Engineer: The target is guanylate kinase from an Omnitrophica bacterium: MGVSSSNIIASRKKGRVFVISAPSGCGKTTLTNSISSSLGIVRSISFTTRPARPGEVDGKDYYFVSKEDFKKLIRKKGMLEWACVFGNYYGTPGGFVERQIKKGKDVLLVIDVQGAMQIKKSGYDAALIFLLPPSLSALRERLGKRNQDSKGDIINRMKKSKDEMSYVRKYDYVVVNDKMDKALCQIESIITAERCRVR

The starting nanobody, numbered sequentially along its chain, is: QVQLQESGGGVVGPGGSLRLACAFSGRTSDIYKMAWFRQTPGEERDFVAAIYRTDGSTSYGDFVEGRFTITRDNAKNTVNLQMNFLKPEDTADYYCAAYSIDDSGLVSFYWGQGTQVTVSS

This is the structural model for those sequences.
């Protein structure tokens, strides 16, 4: 074994990474924005190459960058993970995450399955949480309600969501987002329990 | 590490035009985007326009309504805001901003000191 008491104490001073992934339309944004600030978990702001939507704030919702600048960051190893989703790139700034963890702060990444698998494959010390809708019919209803997308767009999003849900068994935890209060309680319980885990 | 200097502010009548300029210096190699914001007393800063340094793509705040044009000159390390058809509600302090990313992906924002634009009735 070789693990001493002082090694256990030292490892508990470092922060941890928490990853949340969810299919589109599962209510991920509302749920993750509701996580209690009293937990002291810090959300990493992602880079994206898509244009900002009305109401989104650069530096709060995303760091909006060009595709060229995004690819430069990949080459310079500035990204902890990245993915292409519907033709747009998303990625996590590695420097921010490393600094927070060294300070003893836990960091929340809200990222695509592609990025979560990169973190898992790298052996990074992270807890991976997958959000599920209560049913496929609930997911379809939520996707249809969000905007005035065509039937073809809804079908494509449903296909993407089903593909994403096929990765559930690669995650550490599953939370079904039916009742927001219950799902939120489960996420916060996972974070609390993981802080107690022997590492 | 990045310094910004605005110029071109002044007083103009309704319907008039002004051209703001911003020069940036220091560690400019990490700058990926330049922008203009404006602020009236007691209000938060409003986004006016942005331009990406590398590909020149632009974005504008809704209130601009096609009246302003942001441009850049990468060789001179400048960004400009051409303001046409000015209205009294455009009266504000205008700030230049620069966004930088270092090799680790850490983002920093840099602000100029501002230049006053007054559209008199």
């Amino acid at each position: 074994m070789g693990v001493s008491s002082s090694n256990i104490i030292a490892s508990r001073k470092k922060g941890r990474v928490f990853v949340i992934s969810a299919p589109s339309g599962c209510g991920k944004t509302t749920l993750t924005n509701s996580i209690s600030s009293s937990l002291g978990i810090v959300r990493s702001i992602s880079f994206t190459t898509r244009p900002a939507r009305p109401g989104e704030v650069d530096g709060k919702d995303y760091y909006f960058v060009s595709k060229e600048d995004f690819k430069k960051l990949i080459r310079k190893k500035g990204m902890l993970e990245w993915a292409c989703v519907f033709g747009n790139y998303y990625g996590t700034p590695g420097g921010f995450v490393e600094r927070q963890i060294k300070k003893g702060k836990d960091v929340l990444l809200v990222i695509d399955v592609q990025g979560a698998m990169q973190i898992k494959k790298s052996g990074y010390d992270a807890a991976l949480i997958f959000l599920l809708p209560p049913s496929l019919s609930a997911l379809r209803e939520r996707l249809g309600k969000r905007n005035q997308d065509s039937k073809g767009d809804i079908i494509n999003r449903m296909k993407k969501s089903k593909d994403e849900m096929s990765y559930v068994r690669k995650y550490d935890y599953v939370v079904v987002n039916d009742k927001m209060d219950k799902a939120l309680c489960q996420i916060e319980s996972i974070i609390t329990a993981e802080r107690c885990r022997v590492r | 590490q990045v310094q910004l200097q605005e110029s071109g502010g002044g007083v103009v009548g309704p319907g008039g035009s002004l051209r703001l300029a911003c020069a940036f210096s220091g560690r400019t190699s990490d700058i990926y985007k330049m922008a203009w914001f404006r602020q009236t007393p007691g209000e938060e800063r409003d986004f006016v326009a942005a331009i990406y340094r590398t590909d020149g793509s632009t974005s504008y705040g809704d209130f601009v309504e096609g009246r302003f044009t942001i441009t850049r000159d990468n060789a001179k390390n400048t960004v400009n805001l051409q303001m046409n058809f000015l209205k009294p509600e455009d009266t504000a302090d205008y700030y230049c901003a620069a966004y930088s990313i270092d090799d680790s992906g850490l983002v920093s924002f840099y602000w100029g000191q501002g230049t006053q634009v007054t559209v008199s009735s």

Analyst: All structures and effects on binding here are computed predictions, not measurements.

Engineer: What comes of Y to R at position 99 and L to Y at position 106, both in CDR3?

Analyst: Affinity is expected to stay about the same. The arginine adds a salt bridge to target D58, and the tyrosine reaches beyond target F96 to target R99. Binder K33 loses its hydrogen bond to the target's F64 backbone, perhaps offsetting those gains. The starting design remains the incumbent.

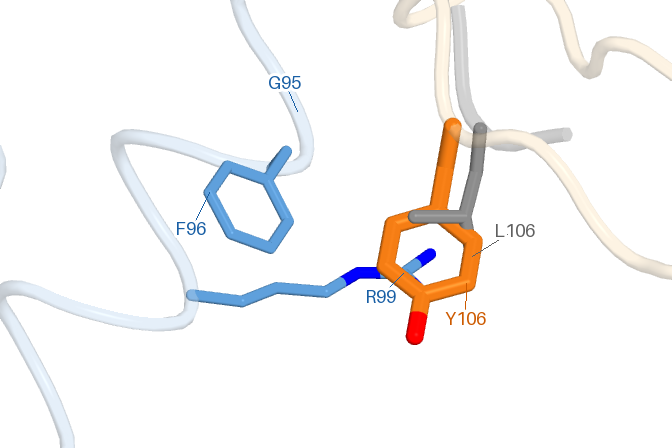
L to Y at position 106 near target F96 and R99, with the old side chain gray, the new one orange and target residues blue. In every panel, a dashed line is a polar contact in that particular model; the description keeps to bonds found in a majority of the models.

Engineer: And those same substitutions plus S to T at position 104, also in CDR3?

Analyst: Again, predicted binding hardly moves. Position 104 now hydrogen-bonds to target G94 as well as G95, backbone to backbone, while binder F109 slips off target Y63. The threonine brings no clear benefit, and nothing carries forward.

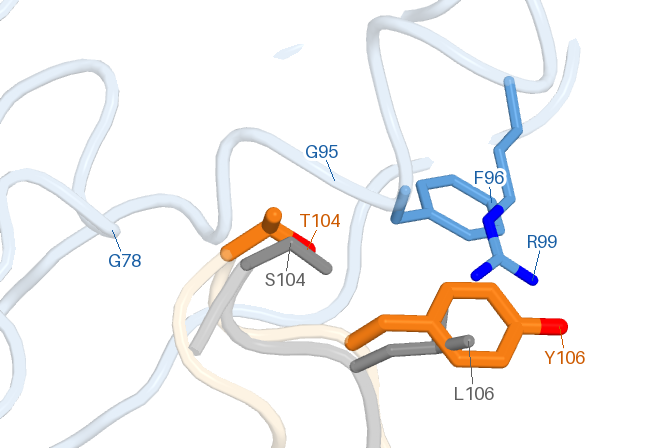
S to T at position 104 and L to Y at position 106, with target G95, F96 and R99.

Engineer: Suppose S to T at position 104 comes with G to A at position 105.

Analyst: Little change in affinity is expected, so the incumbent stays. The threonine keeps the backbone bond to target G95. Alanine's methyl group settles against target F47, L73 and P93, which glycine only grazes, yet this hydrophobic contact brings the mutant no evident advantage.

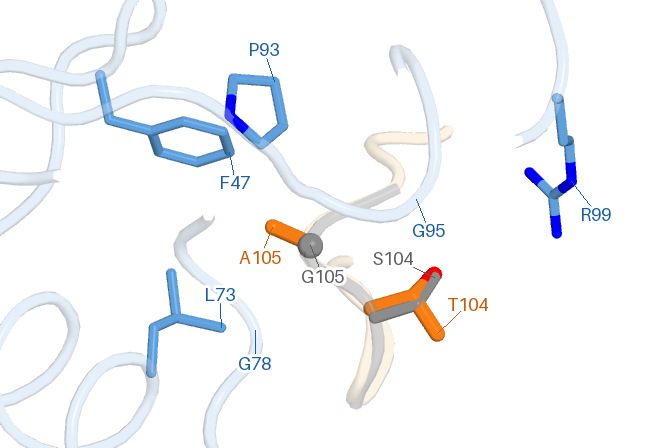
S to T at position 104 and G to A at position 105, with target F47, L73, P93 and G95.

Engineer: In CDR2, what about Y to L at position 52 and T to S at position 54?

Analyst: This mutant is predicted to strengthen binding and becomes the incumbent. Leucine gives up tyrosine's contacts with target F64 but still rests against V65 and S66. Serine keeps the hydrogen bond to target S66 and trades packing against E68 and D69 for a hydrogen bond to D69. A small hydroxyl side chain may suit this acidic helix, though either substitution could be responsible.

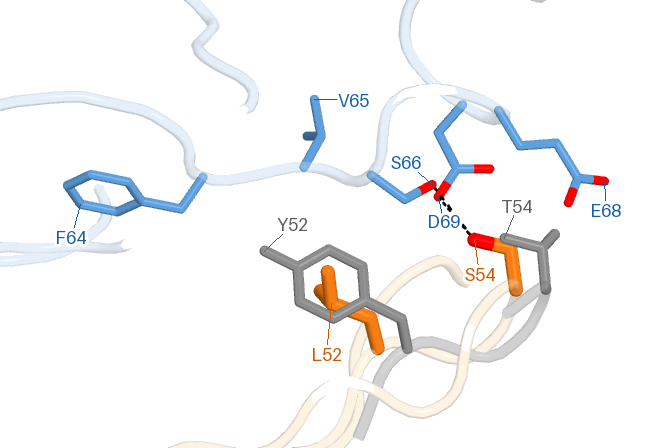
Y to L at position 52 and T to S at position 54, with target F64, V65, S66, E68 and D69.

Engineer: Back in CDR3, how do D to F at position 103 and S to Q at position 104 fare?

Analyst: They are expected to reduce affinity and are dropped. Phenylalanine still touches target K76 but cannot form aspartate's salt bridge, and glutamine merely retains the backbone bond to target G95. Binder S54 also loses its bond to target D69. The missing charge pair is one plausible cause.

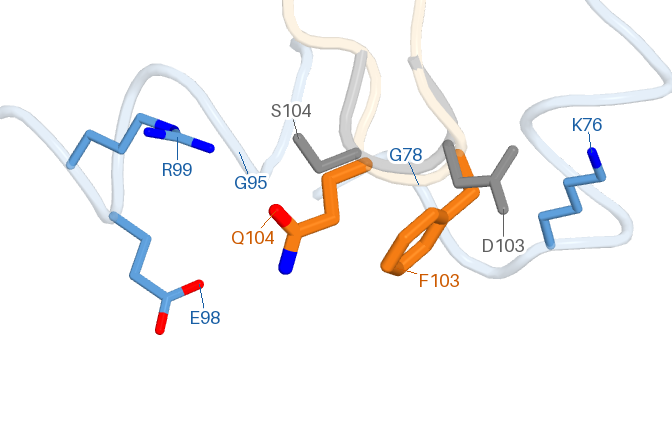
D to F at position 103 and S to Q at position 104, with target K76, G95 and E98.

Engineer: Take Y to R at position 99, G to A at position 105 and F to I at position 109.

Analyst: Together these CDR3 substitutions are expected to enhance affinity, giving a new incumbent. Where tyrosine only brushes target D58, arginine forms a salt bridge and a hydrogen bond to its backbone. Alanine nestles among target F47, L73, G78 and P93, while isoleucine lets go of Y63. The arginine and alanine each appeared in neutral mutants earlier, so their combination, the new CDR2 or the isoleucine may matter.

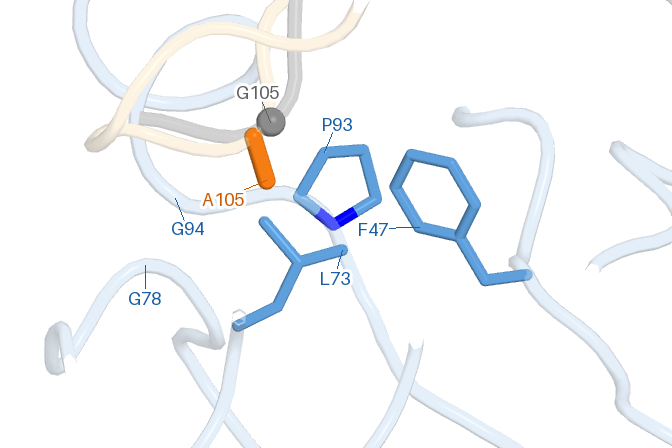
G to A at position 105, with target F47, L73, G78 and P93.

Engineer: What if S to P at position 104 accompanies A to G at position 105?

Analyst: That is predicted to weaken binding, and the incumbent holds. Proline preserves the backbone bond to target G95, but glycine leaves only glancing contacts where the methyl group sat, and binder D103 comes off target K76. Emptying that hydrophobic niche probably costs something, though proline may also strain the loop.

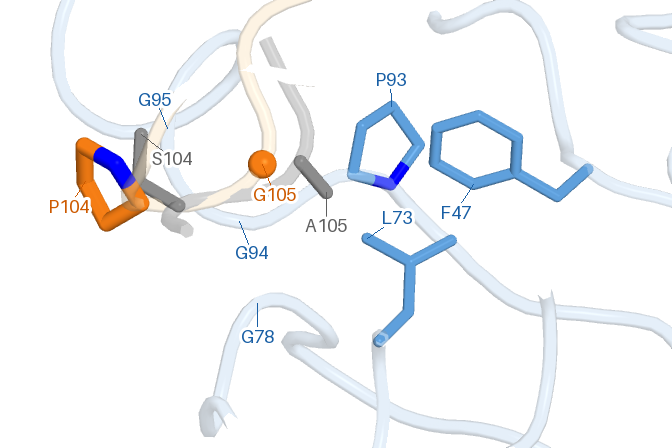
S to P at position 104 and A to G at position 105, with target F47, L73, P93 and G95.

Engineer: How about Y to F at position 32, in CDR1, with S to A at position 104?

Analyst: The pair is expected to reduce affinity and is set aside. Each substitution removes a hydroxyl, yet the ring still lies against target V65 and the backbone bond to target G95 survives. The contacts don't explain this outcome.

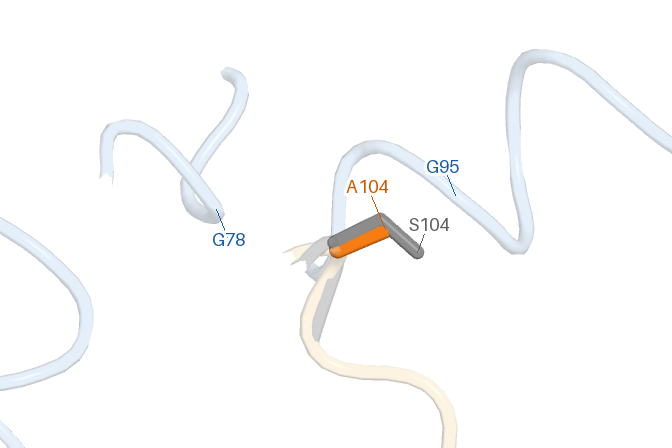
S to A at position 104, with target G78 and G95.

Engineer: And L to Y at position 106 with I to E at position 109?

Analyst: These are predicted to strengthen binding, and both join the incumbent. Leucine lies against target G95, F96 and R99, and tyrosine against the latter two, where an aromatic ring could suit both phenylalanine and arginine. Neither residue at 109 holds a lasting target contact. Tyrosine was in neutral mutants before, so it cannot simply take the credit.

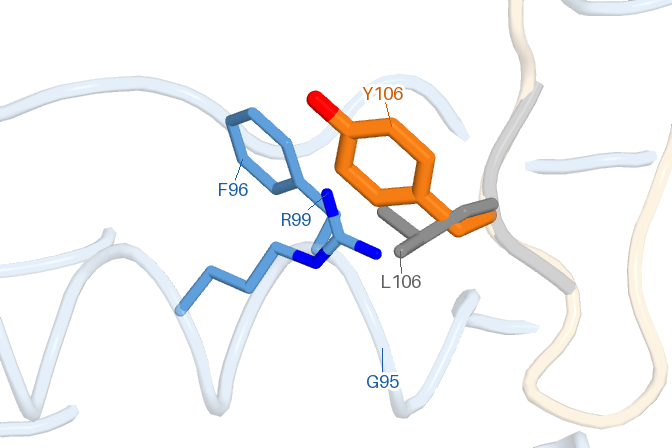
L to Y at position 106, with target G95, F96 and R99.

Engineer: Consider L to Q at position 52, R to Y at position 99 and D to G at position 103.

Analyst: This mutant is predicted to weaken binding sharply, so it is discarded. Glutamine swaps contact with target S66 for V65 and a hydrogen bond to the F64 backbone. However, tyrosine forfeits all of arginine's hold on target D58, and glycine scarcely reaches K76. Removing both charged side chains likely outweighs the new bond.

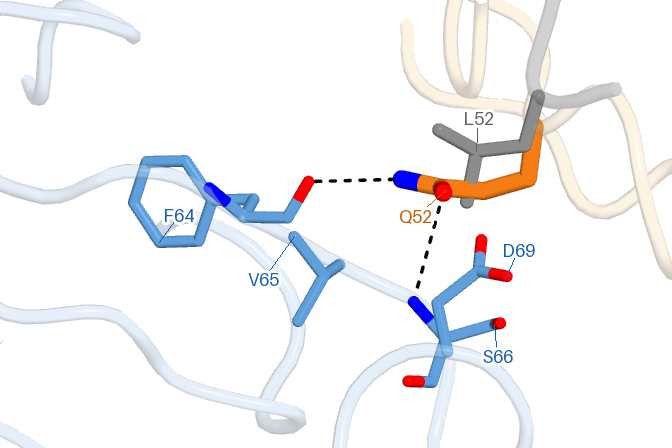
L to Q at position 52, with target F64, V65 and S66.

Engineer: What happens with Y to N at position 32 and Y to R at position 106?

Analyst: They are expected to reduce affinity, and the incumbent stands. Asparagine largely loses the ring's contact with target V65. The new arginine leaves target F96 for G95 and sits near the target's R99, where like charges may repel. The binder's own R99 also loosens its grip on target D58.

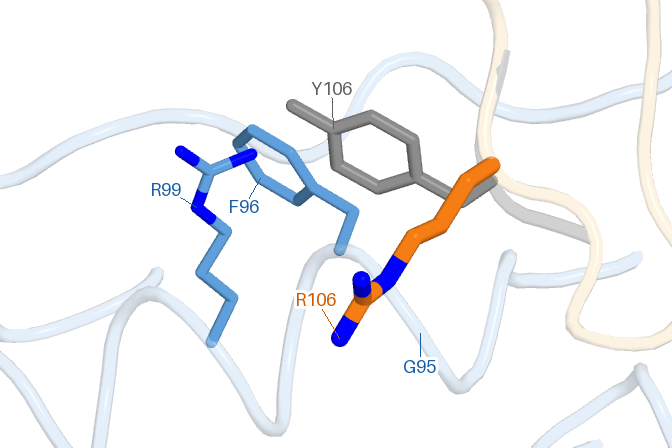
Y to R at position 106, with target G95, F96 and R99.

Engineer: Now D to T at position 55, I to V at position 101 and D to M at position 102?

Analyst: The combination is predicted to weaken binding and is not kept. Position 55 in CDR2 and position 102 in CDR3 only skim the target before and after. Valine still meets target F47 and L73, and binder R99 gains contact with target Y63. The smaller valine may fill its site less well, but the contacts show no clear cause.

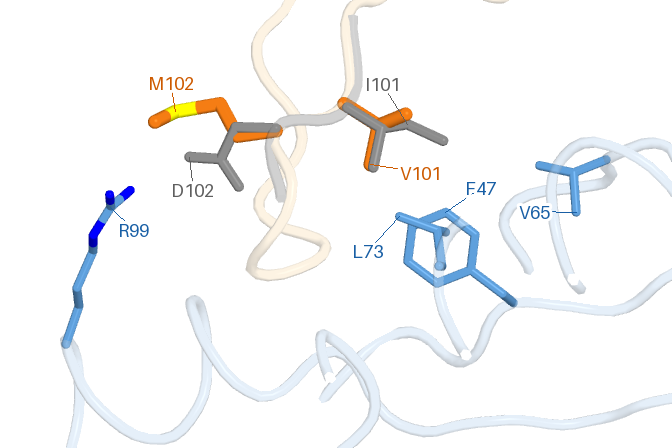
I to V at position 101 and D to M at position 102, with target F47, L73 and R99.

Engineer: What about L to T at position 52 and I to F at position 101?

Analyst: This mutant is expected to enhance affinity and takes over as the incumbent. Phenylalanine keeps isoleucine's contacts with target F47 and L73 and extends to D69, while binder R99 picks up target Y63. Threonine touches target S66 more lightly than leucine does. Fuller packing by the ring is a reasonable inference, although the substitutions aren't separated.

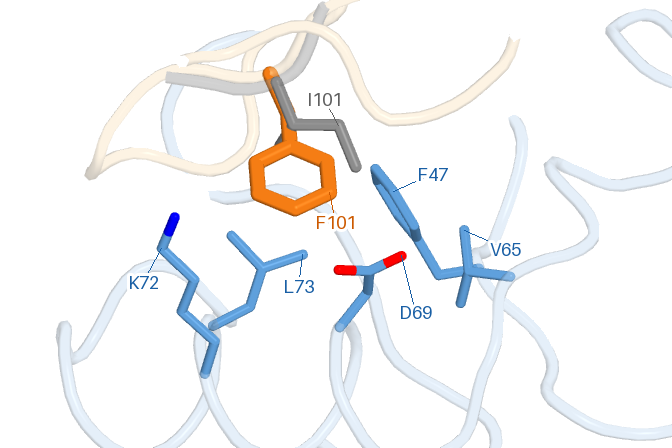
I to F at position 101, with target F47, D69 and L73.

Engineer: And Y to A at position 32 with S to L at position 104?

Analyst: Those are predicted to weaken binding, so neither stays. Alanine abandons target V65, and leucine adds nothing to the backbone bonds with target G94 and G95. Binder R99 loses some contact with target D58, as does A105 with target G78. As with asparagine, losing the ring at 32 may unsettle nearby contacts.

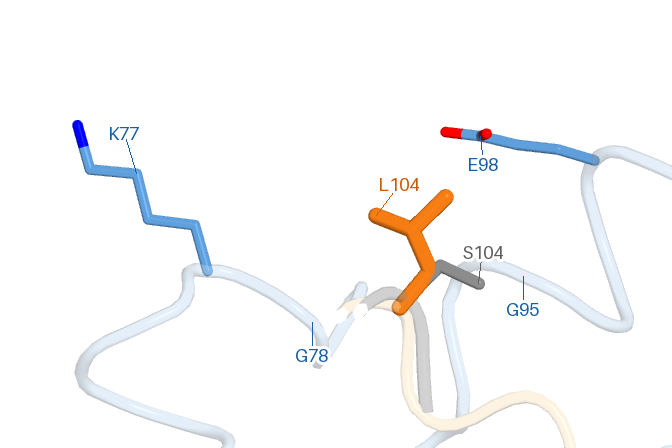
S to L at position 104, with target K77, G78, G95 and E98.

Engineer: Suppose we take D to S at position 55, A to D at position 105 and Y to Q at position 106.

Analyst: They are expected to reduce affinity greatly and are rejected. No reliable bound arrangement emerges, so the new contacts are unknown. Aspartate would put a charge in alanine's hydrophobic niche by target F47, L73 and P93, and glutamine would remove the ring from target F96. Either could be costly, and the serine's part is unclear.

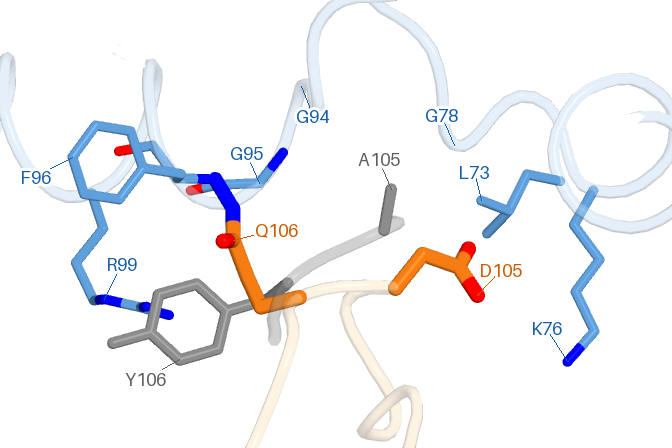
A to D at position 105 and Y to Q at position 106, with target L73, G78, F96 and R99.

Engineer: How does Y to F at position 32 do with S to R at position 104?

Analyst: Predicted binding is essentially unchanged, and the incumbent remains. Phenylalanine stays against target V65. Arginine keeps the backbone bonds and adds a salt bridge to target E98, while binder D30 pairs with target K72 and K76. Binder D103 loses K76, however, and the extra salt bridges yield no clear gain.

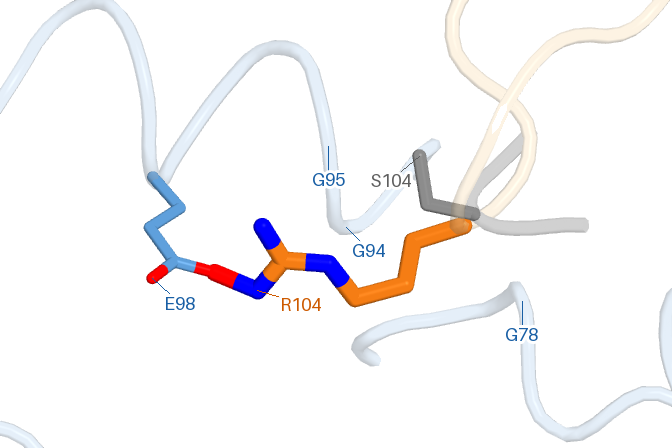
S to R at position 104, with target G94, G95 and E98.

Engineer: What about D to R at position 55 and D to Q at position 103?

Analyst: This pair is predicted to weaken binding substantially and is left behind. Glutamine still touches target K76 but carries no complementary charge. Arginine finds no stable partner where aspartate grazed target S66, and neighboring binder S54 loses its hydrogen bonds to target S66 and D69. A disturbed CDR2 may account for much of the loss.

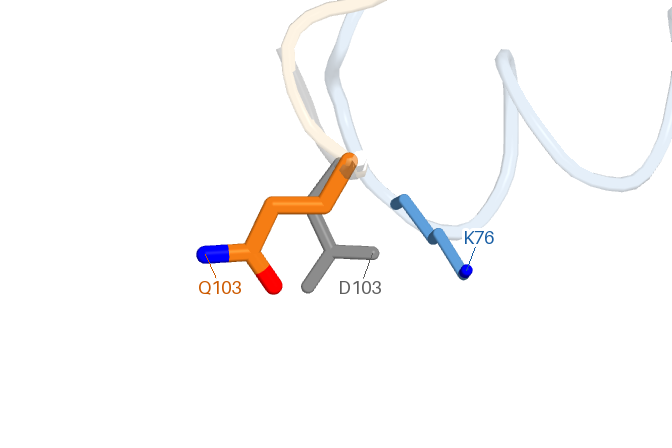
D to Q at position 103, with target K76.

Engineer: Which design comes out best overall?

Analyst: The incumbent carrying T52, S54, R99, F101, A105, Y106 and E109. Its interface is confidently modelled, and it is expected to enhance affinity greatly over the start: QVQLQESGGGVVGPGGSLRLACAFSGRTSDIYKMAWFRQTPGEERDFVAAITRSDGSTSYGDFVEGRFTITRDNAKNTVNLQMNFLKPEDTADYYCAARSFDDSAYVSEYWGQGTQVTVSS

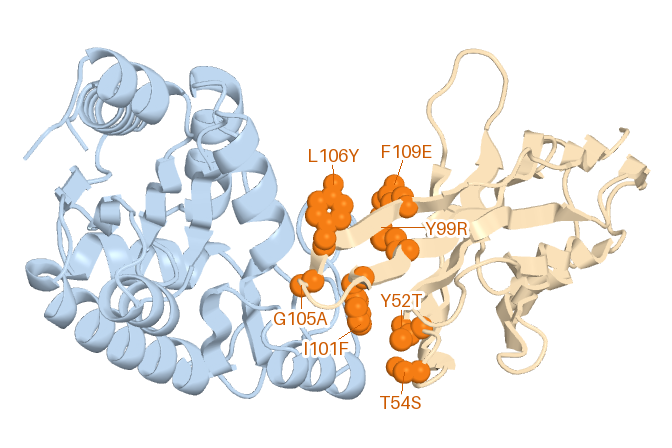
The whole final complex, with the target pale blue, the binder pale orange and side chains that differ from the start as orange spheres.

Engineer: So what does this target want from a binder?

Analyst: The predictions favor a CDR3 that covers the hydrophobic patch around target F47 and L73, with an aromatic ring at binder position 101, a small nonpolar residue at 105 and valine at 107, which also meets target Y63. A tyrosine at 106 lies against target F96 and R99. Around that core, binder K33 and R99 pair with target D58, D103 sits by target K76, S54 hydrogen-bonds to target S66 and D69, and Y32 covers target V65. Binder position 104 works through its backbone, and no mutant replacing its serine comes out ahead. Positions 52 and 109 need little direct contact.

The predictions disfavor mutants that put a charge at binder position 105, arginine at 106, a small residue at 32, or anything tried in place of the aspartates at 55 and 103. Since the substitutions always come in groups, these individual preferences remain inferences.